Editing a minibinder against MsrB

The target is peptide methionine sulfoxide reductase MsrB, from Pseudomonadota.

Target sequence: MANKPSAEELKKNLSEMQFYVTQNHGTEPPFTGRLLHNKRDGVYHCLICDAPLFHSQTKYDSGCGWPSFYEPVSEESIRYIKDLSHGMQRIEIRCGNCDAHLGHVFPDGPQPTGERYCVNSASLRFTDGENGEEING

Starting binder sequence: DNEKAIARIIKRIVAAHPFSAENAAKLLEEAYKEAKAKGLLPKYTYSRFRNIFYHILDFVHSAKKNPEFAYLLQ

The predicted pose of the binder on its target:
């Protein structure tokens, strides 16, 4: 999608951590994310382009220090990229619409998928399904 | 709790050393041994610990490359 804000607009409207994580492939510190312990029913969107990424029903407490989901809203929601950093093969995940960095996916998740989408809170915006309240990660 | 203690061990060990693929593997073994010796791993497989280790390594690497985040390594 061609609606992504400019780098200048993003720096103006995002915290330094949000910008670094989404635009420069950063990783937020574990156990600090605003959305880590969020238990409200609703939808997690890409902070940058507002595309829906995860339903709250797929969020679970993995104990790893970052928001964790076992399934995205659709196959097209997530872009998967091989990541060989630090001499280990992992799969980076990005927003399928705007390519913002989200985190990584691992095969150590729960049923039904066996997958753990480990996502920086700083990459997400949550919309509460009952009252429409938004919380930026 | 155990998860936060594990994260602190990993952060400390990783932050004290320069980055390389070879060094990362040695630090993983060191962190795993310490966490195991402290009884922190009753519900963690090695594979799960390793995945958490590398995600924390990503964080430490980010903080070292970006001076405004260096305080997060303390």
């Amino acid at each position: 999608m061609a609606n992504k804000p400019s780098a200048e607009e993003l720096k103006k409207n995002l915290s330094e951590m949000q910008f670094y994580v989404t635009q420069n492939h950063g990783t937020e510190p574990p156990f600090t994310g605003r959305l880590l312990h969020n238990k409200r029913d609703g939808v997690y969107h890409c902070l940058i382009c507002d595309a829906p990424l995860f339903h709250s029903q797929t969020k679970y407490d993995s104990g790893c220090g970052w928001p964790s989901f076992y399934e995205p809203v659709s196959e097209e929601s997530i872009r998967y990229i091989k990541d060989l950093s630090h001499g280990m093969q992992r799969i980076e995940i990005r927003c399928g619409n705007c390519d913002a960095h989200l985190g990584h996916v691992f095969p150590d998740g729960p049923q039904p998928t066996g997958e753990r989408y480990c996502v920086n809170s700083a990459s997400l915006r949550f919309t509460d399904g009952e009252n429409g309240e938004e919380i930026n990660g | 709790d155990n998860e936060k203690a594990i994260a602190r061990i990993i952060k400390r060990i990783v932050a004290a050393h320069p980055f390389s693929a070879e060094n990362a593997a040695k630090l993983l073994e060191e962190a795993y041994k310490e966490a195991k010796a402290k009884g922190l791993l009753p519900k963690y497989t090695y594979s799960r610990f390793r995945n958490i280790f590398y995600h924390i390594l990503d964080f430490v690497h980010s903080a070292k490359k970006n001076p405004e985040f260096a305080y997060l390594l303390q």

Every structure and binding outcome here is computed rather than measured.

The first step applies Arg50Leu/Phe69Met to the starting binder, our initial reference. Arg50, in helix 3, touches target Met88, while Phe69, in helix 4, rests against target Glu16, Met17 and Tyr20. Predicted affinity falls, and the edits are dropped. The variant has no reliable pose to explain why.

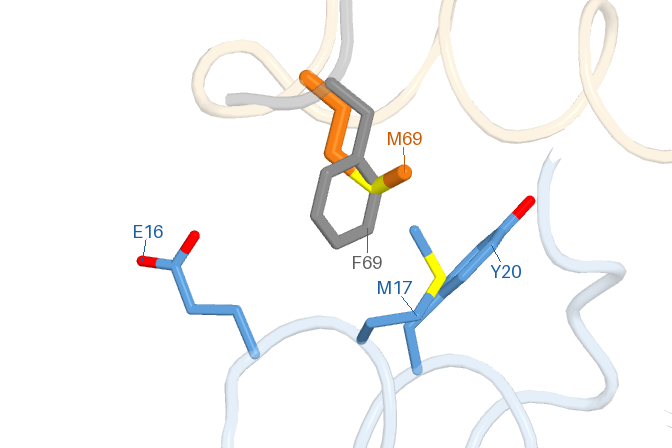
Phe69Met is shown with the old side chain gray, the new one orange, and target Glu16, Met17 and Tyr20 blue. Each close-up shows one of several predicted models, with close polar atoms joined by dashes; a bond that most other predictions lack is treated as absent in the text.

His55Met/Ile56Val changes helix 3 neighbors that both touch target Trp66, with His55 also reaching target Cys118. Carrying these edits, the binder is predicted to bind far better and becomes the reference. Val56 stays against Trp66, while Met55 keeps the old contacts and adds target His104 and Phe106. Flexible, nonpolar methionine probably suits this aromatic pocket, though either edit could contribute.

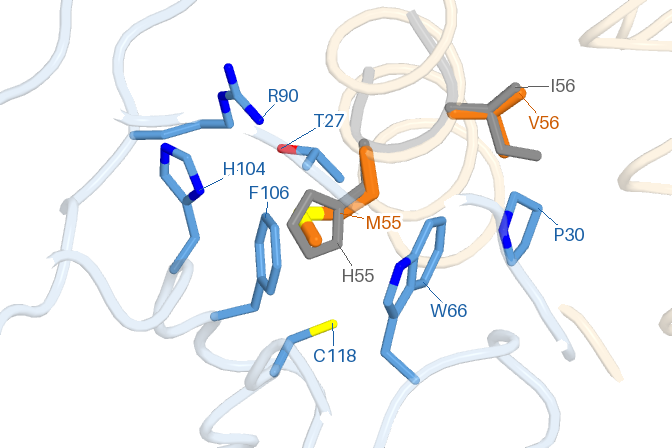
His55Met/Ile56Val appears with target Trp66, His104, Phe106 and Cys118.

Leu57Tyr/Phe59Met alters the same helix, where Leu57 meets target His86 and Phe59 lies along the target loop from Thr27 to Pro30. In the prediction, the pair greatly underperforms the reference and is discarded. No dependable pose emerges, so the cause stays open.

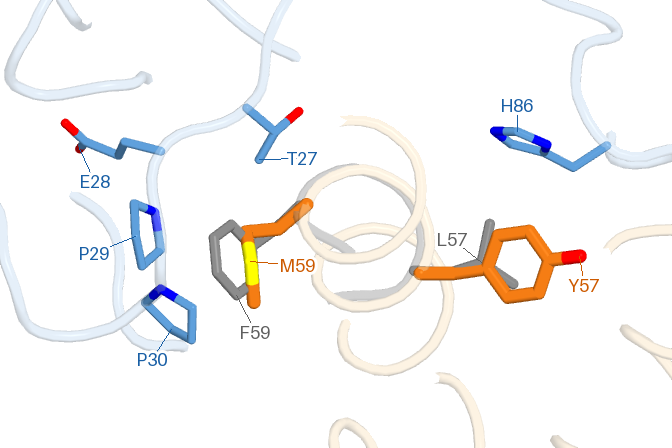
Leu57Tyr/Phe59Met appears with target His86 and Thr27 through Pro30.

Glu3Leu/Asp58Ala removes two acids. Glu3, in helix 1, touches target Phe31 and Gly63; Asp58, in helix 3, touches target Thr27 and forms a salt bridge with target Arg90. The edits are expected to weaken the complex greatly and are dropped. Alanine cannot make that bridge, a plausible cost, although the new pose is uncertain.

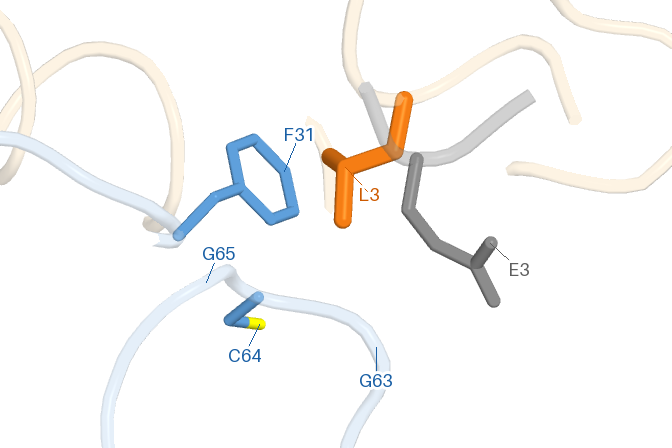
Glu3Leu is shown beside target Phe31 and Gly63.

Arg50Lys/Met55Asp changes the residues facing target Met88 and the aromatic pocket. Predicted affinity falls steeply, so the reference stands. Lys50 still touches Met88. Asp55 gains salt bridges with target Arg90 and Arg116 but loses target His104 and Cys118. Stripping water from a charge in this pocket may cost more than the bridges repay.

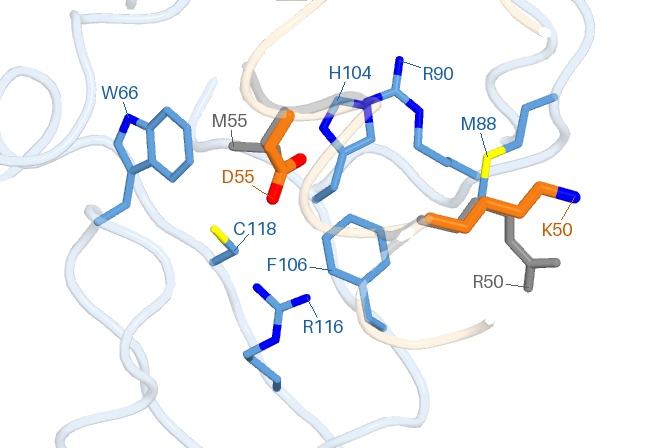
Arg50Lys/Met55Asp appears with target Trp66, Met88, Arg90 and Arg116.

Leu57Asn/Phe59Tyr returns to the contacts with target His86 and the Thr27 loop. This binder is predicted to bind far worse and is set aside. Asn57 only grazes His86, Tyr59 still covers the loop, and binder Ser62 loses its hydrogen bond to the Thr27 backbone. Thinner packing and a disturbed loop contact may both matter.

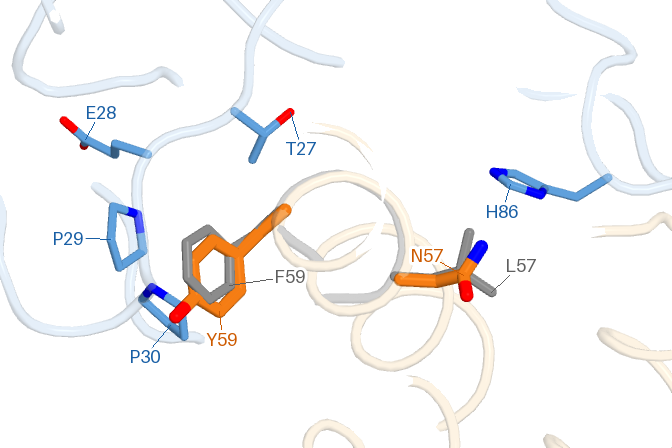
Leu57Asn/Phe59Tyr is shown with target His86 and Thr27 through Pro30.

Ala7Ser/Ile52Ser puts serines where helix 1 touches target Phe31 and helix 3 touches target Cys64. The pair roughly matches the reference in predicted binding and is not adopted. Ser7 keeps its contact while Ser52 hardly reaches Cys64, suggesting that close packing there is dispensable.

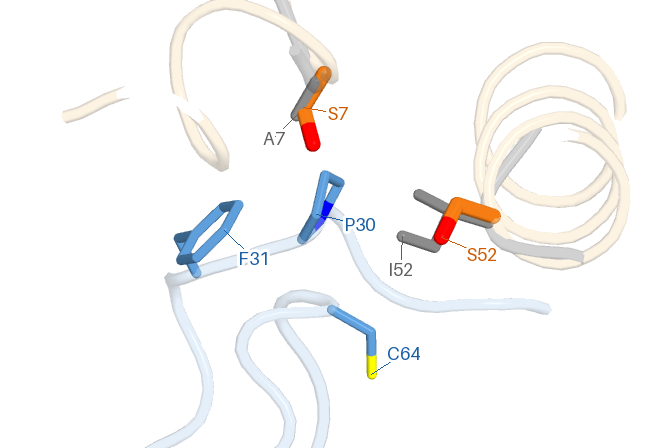
Ala7Ser/Ile52Ser appears with target Pro30, Phe31 and Cys64.

Met55Pro/Phe59Trp replaces the methionine in the target's pocket and the ring on its Thr27 loop. A much weaker complex is expected, and neither edit is kept. Trp59 retains the loop contacts, but Pro55 loses target His104 and Cys118. Proline also lacks the backbone hydrogen that a helix uses for bonding, so it may distort helix 3.

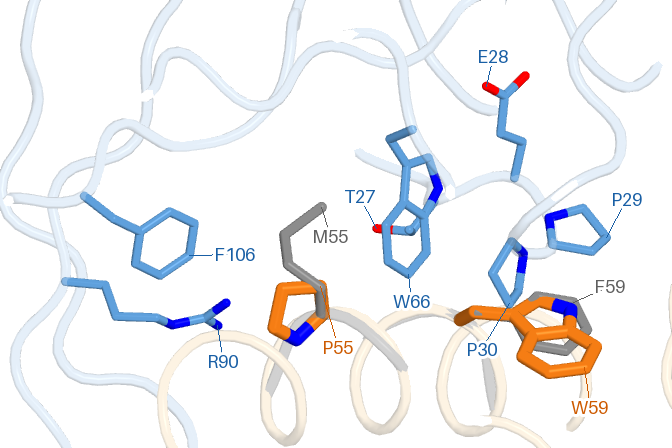
Met55Pro/Phe59Trp appears with target Trp66, Phe106 and Thr27 through Pro30.

Met55Pro/Phe69Leu combines that pocket edit with one at the ring touching target Glu16, Met17 and Tyr20. Predicted affinity drops sharply, leaving the reference in place. Leu69 loses Glu16, and Pro55 again misses target His104 and Cys118. The repeat casts suspicion on proline without isolating it.

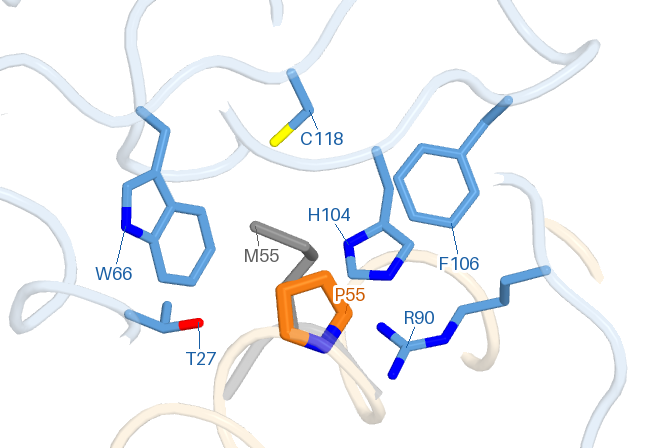
Met55Pro is shown among target Trp66, His104, Phe106 and Cys118.

Asp58Gln/Ser62Met changes the partner of target Arg90 and a helix 3 serine that touches target Tyr20 and hydrogen-bonds to the target's Thr27 backbone. The binder is predicted to bind far worse and is discarded. Its pose is unreliable, but glutamine lacks the charge and methionine the hydroxyl that those polar bonds use.

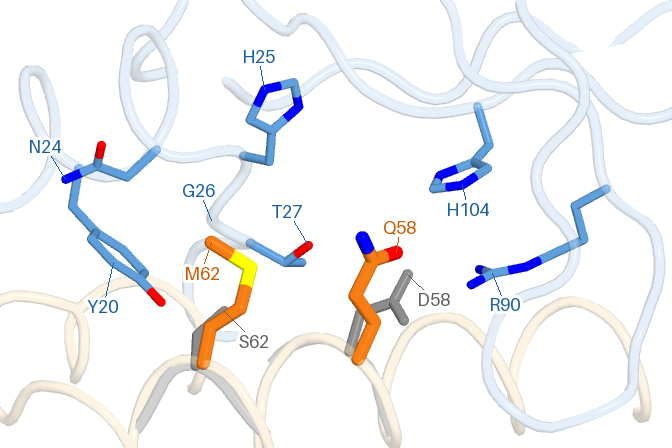
Asp58Gln/Ser62Met is laid onto the reference pose near target Tyr20, Thr27 and Arg90.

Glu3Leu/Arg50Lys revisits the glutamate against target Phe31 and Gly63 and the arginine against target Met88. Computed binding falls far short of the reference, so both edits are dropped. Each new residue keeps its predecessor's partners, and the contacts do not explain the loss.

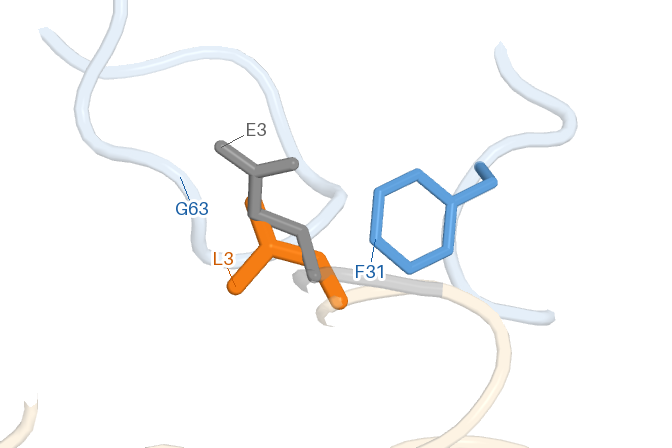
Glu3Leu appears next to target Phe31 and Gly63.

Asn51Lys/Tyr54Arg adds positive charge to helix 3. Asn51 touches target Phe106 and hydrogen-bonds to target Asp108, while Tyr54 lies against target His86, Met88 and Arg90. The edits are expected to weaken the complex severely and are not kept. Repulsion from Arg90 is conceivable, but there is no trustworthy pose to check.

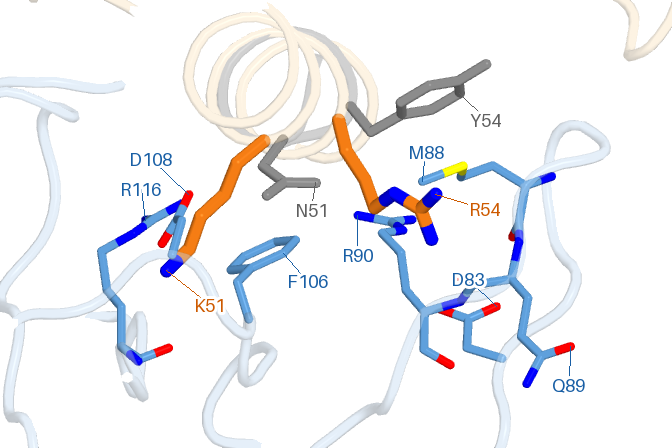
Asn51Lys/Tyr54Arg is laid onto the reference pose near target Met88, Arg90, Phe106 and Asp108.

Ala21Pro/Lys65Glu alters two glancing contacts, from helix 2 to target His86 and Gly87 and from helix 3 to target Tyr20. Predicted affinity stays about where it was, and the reference is retained. Pro21 settles against His86 and Glu65 hydrogen-bonds to Tyr20, but binder Asn66 and Arg48 lose hydrogen bonds to the target. Gains and losses may cancel.

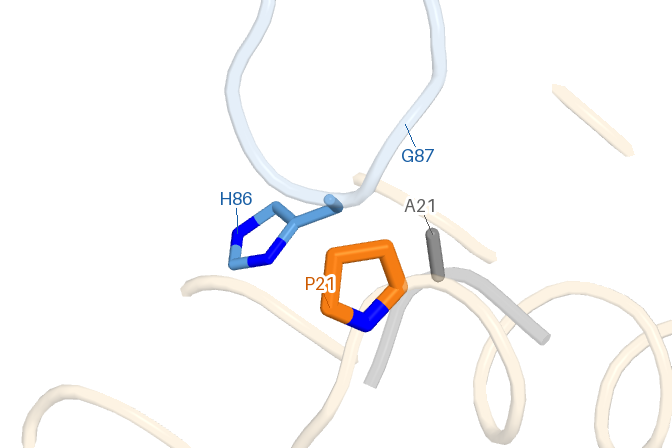
Ala21Pro is shown beside target His86 and Gly87.

Ser62Ile/Leu72Trp enlarges the serine at target Tyr20 and Thr27 and a helix 4 leucine on target Pro29. The resulting binder is predicted to bind far worse and is set aside. It cannot be placed reliably, though crowding or loss of the serine's hydrogen bond could be responsible.

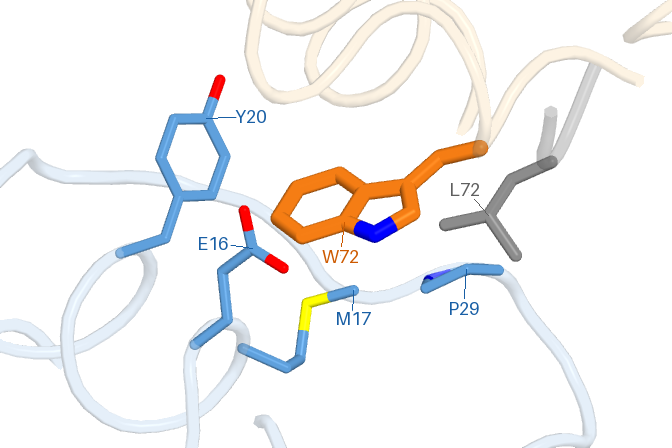
Leu72Trp appears with target Glu16, Met17, Tyr20 and Pro29.

Asn2Asp/Phe19Ile changes a helix 1 residue with no lasting target contact and a loop residue that just brushes target His86. The pair outperforms the reference in predicted binding and is carried forward. Ile19 now sits against His86, Asp2 still has no steady partner, and binder Arg48 gains a salt bridge with target Asp108. The branched side chain may fit better, although an indirect effect of Asp2 remains possible.

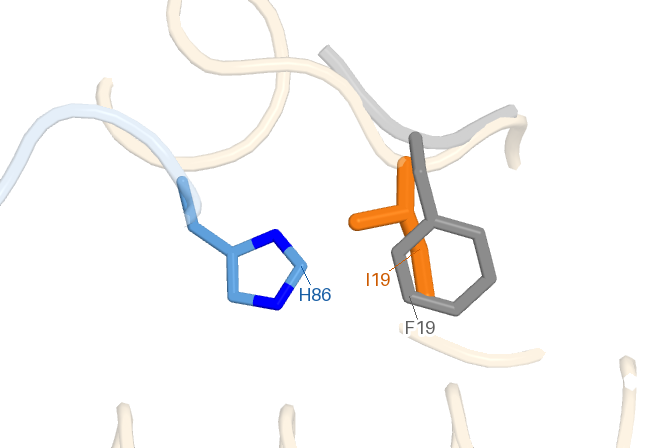
Phe19Ile is shown beside target His86.

Arg48Phe/Glu68Lys changes two residues near like charges. Arg48, in helix 3, lies near target Arg116, bridges to target Asp108 and hydrogen-bonds to the backbones of target Ser62 and Asp108. Glu68, in helix 4, touches target Glu16. The complex is expected to be far weaker, so the reference stands. Lys68 forms a salt bridge with Glu16, while Phe48 rests on Asp108 and Arg116 without arginine's polar bonds, and helix 1 contacts shift. Those lost bonds probably outweigh any relief from repulsion.

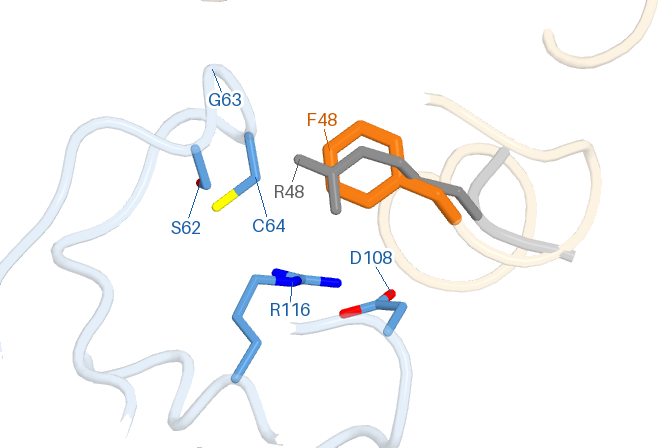
Arg48Phe appears with target Ser62, Asp108 and Arg116.

Tyr44Trp/Glu68Lys pairs the same charge reversal at target Glu16 with an edit to a loop tyrosine that skims target Gly63. Predicted affinity is essentially unchanged, and the edits are not adopted. Trp44 remains marginal, and Lys68 again bridges to Glu16. Its tolerance here points to Arg48Phe as the likelier cause of the previous loss.

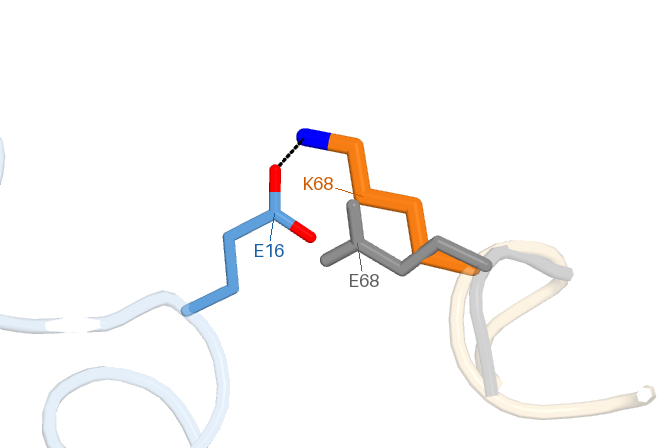
Glu68Lys is shown beside target Glu16.

The best design carries Asn2Asp/Phe19Ile/His55Met/Ile56Val. It is predicted to bind far better than the starting binder, with a confidently modelled interface.

Final binder sequence: DDEKAIARIIKRIVAAHPISAENAAKLLEEAYKEAKAKGLLPKYTYSRFRNIFYMVLDFVHSAKKNPEFAYLLQ

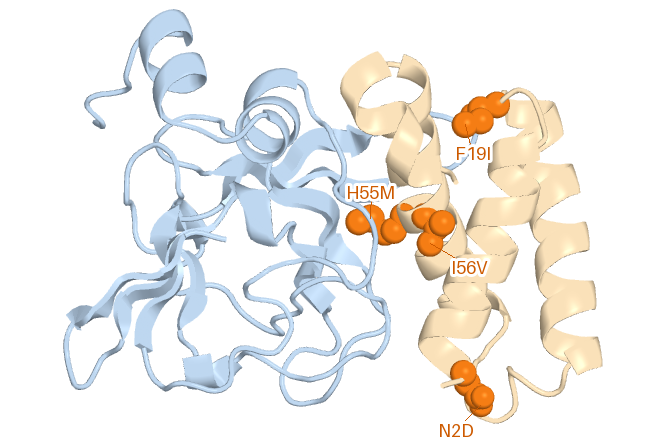
The final complex shows the target in pale blue, the binder in pale orange and the changed side chains as orange spheres.

The predictions favor an interface carried by binder helix 3, with flexible, nonpolar Met55 among target Trp66, His104, Phe106 and Cys118, and compact Val56 beside it. They also favor aliphatic Ile19 and Leu57 against target His86, and keeping aromatic Tyr54, Phe59 and Phe69 against target Met88, the Thr27 loop and Tyr20, respectively. Around this packing, they favor preserving polar links from binder Arg48 and Asn51 to target Asp108, binder Asp58 to target Arg90, and small binder Ser62 to the target's Thr27 backbone.

On the binder, they disfavor aspartate or proline at 55, bulky nonpolar residues at 62, loss of charge at 48 or 58 and, for unclear reasons, the replacements tried at 3 and 50. Positions 7, 21, 44, 52, 65 and 68 look more tolerant, and an added salt bridge does not guarantee better predicted binding. Because all edits come in pairs, each single-position preference remains an inference.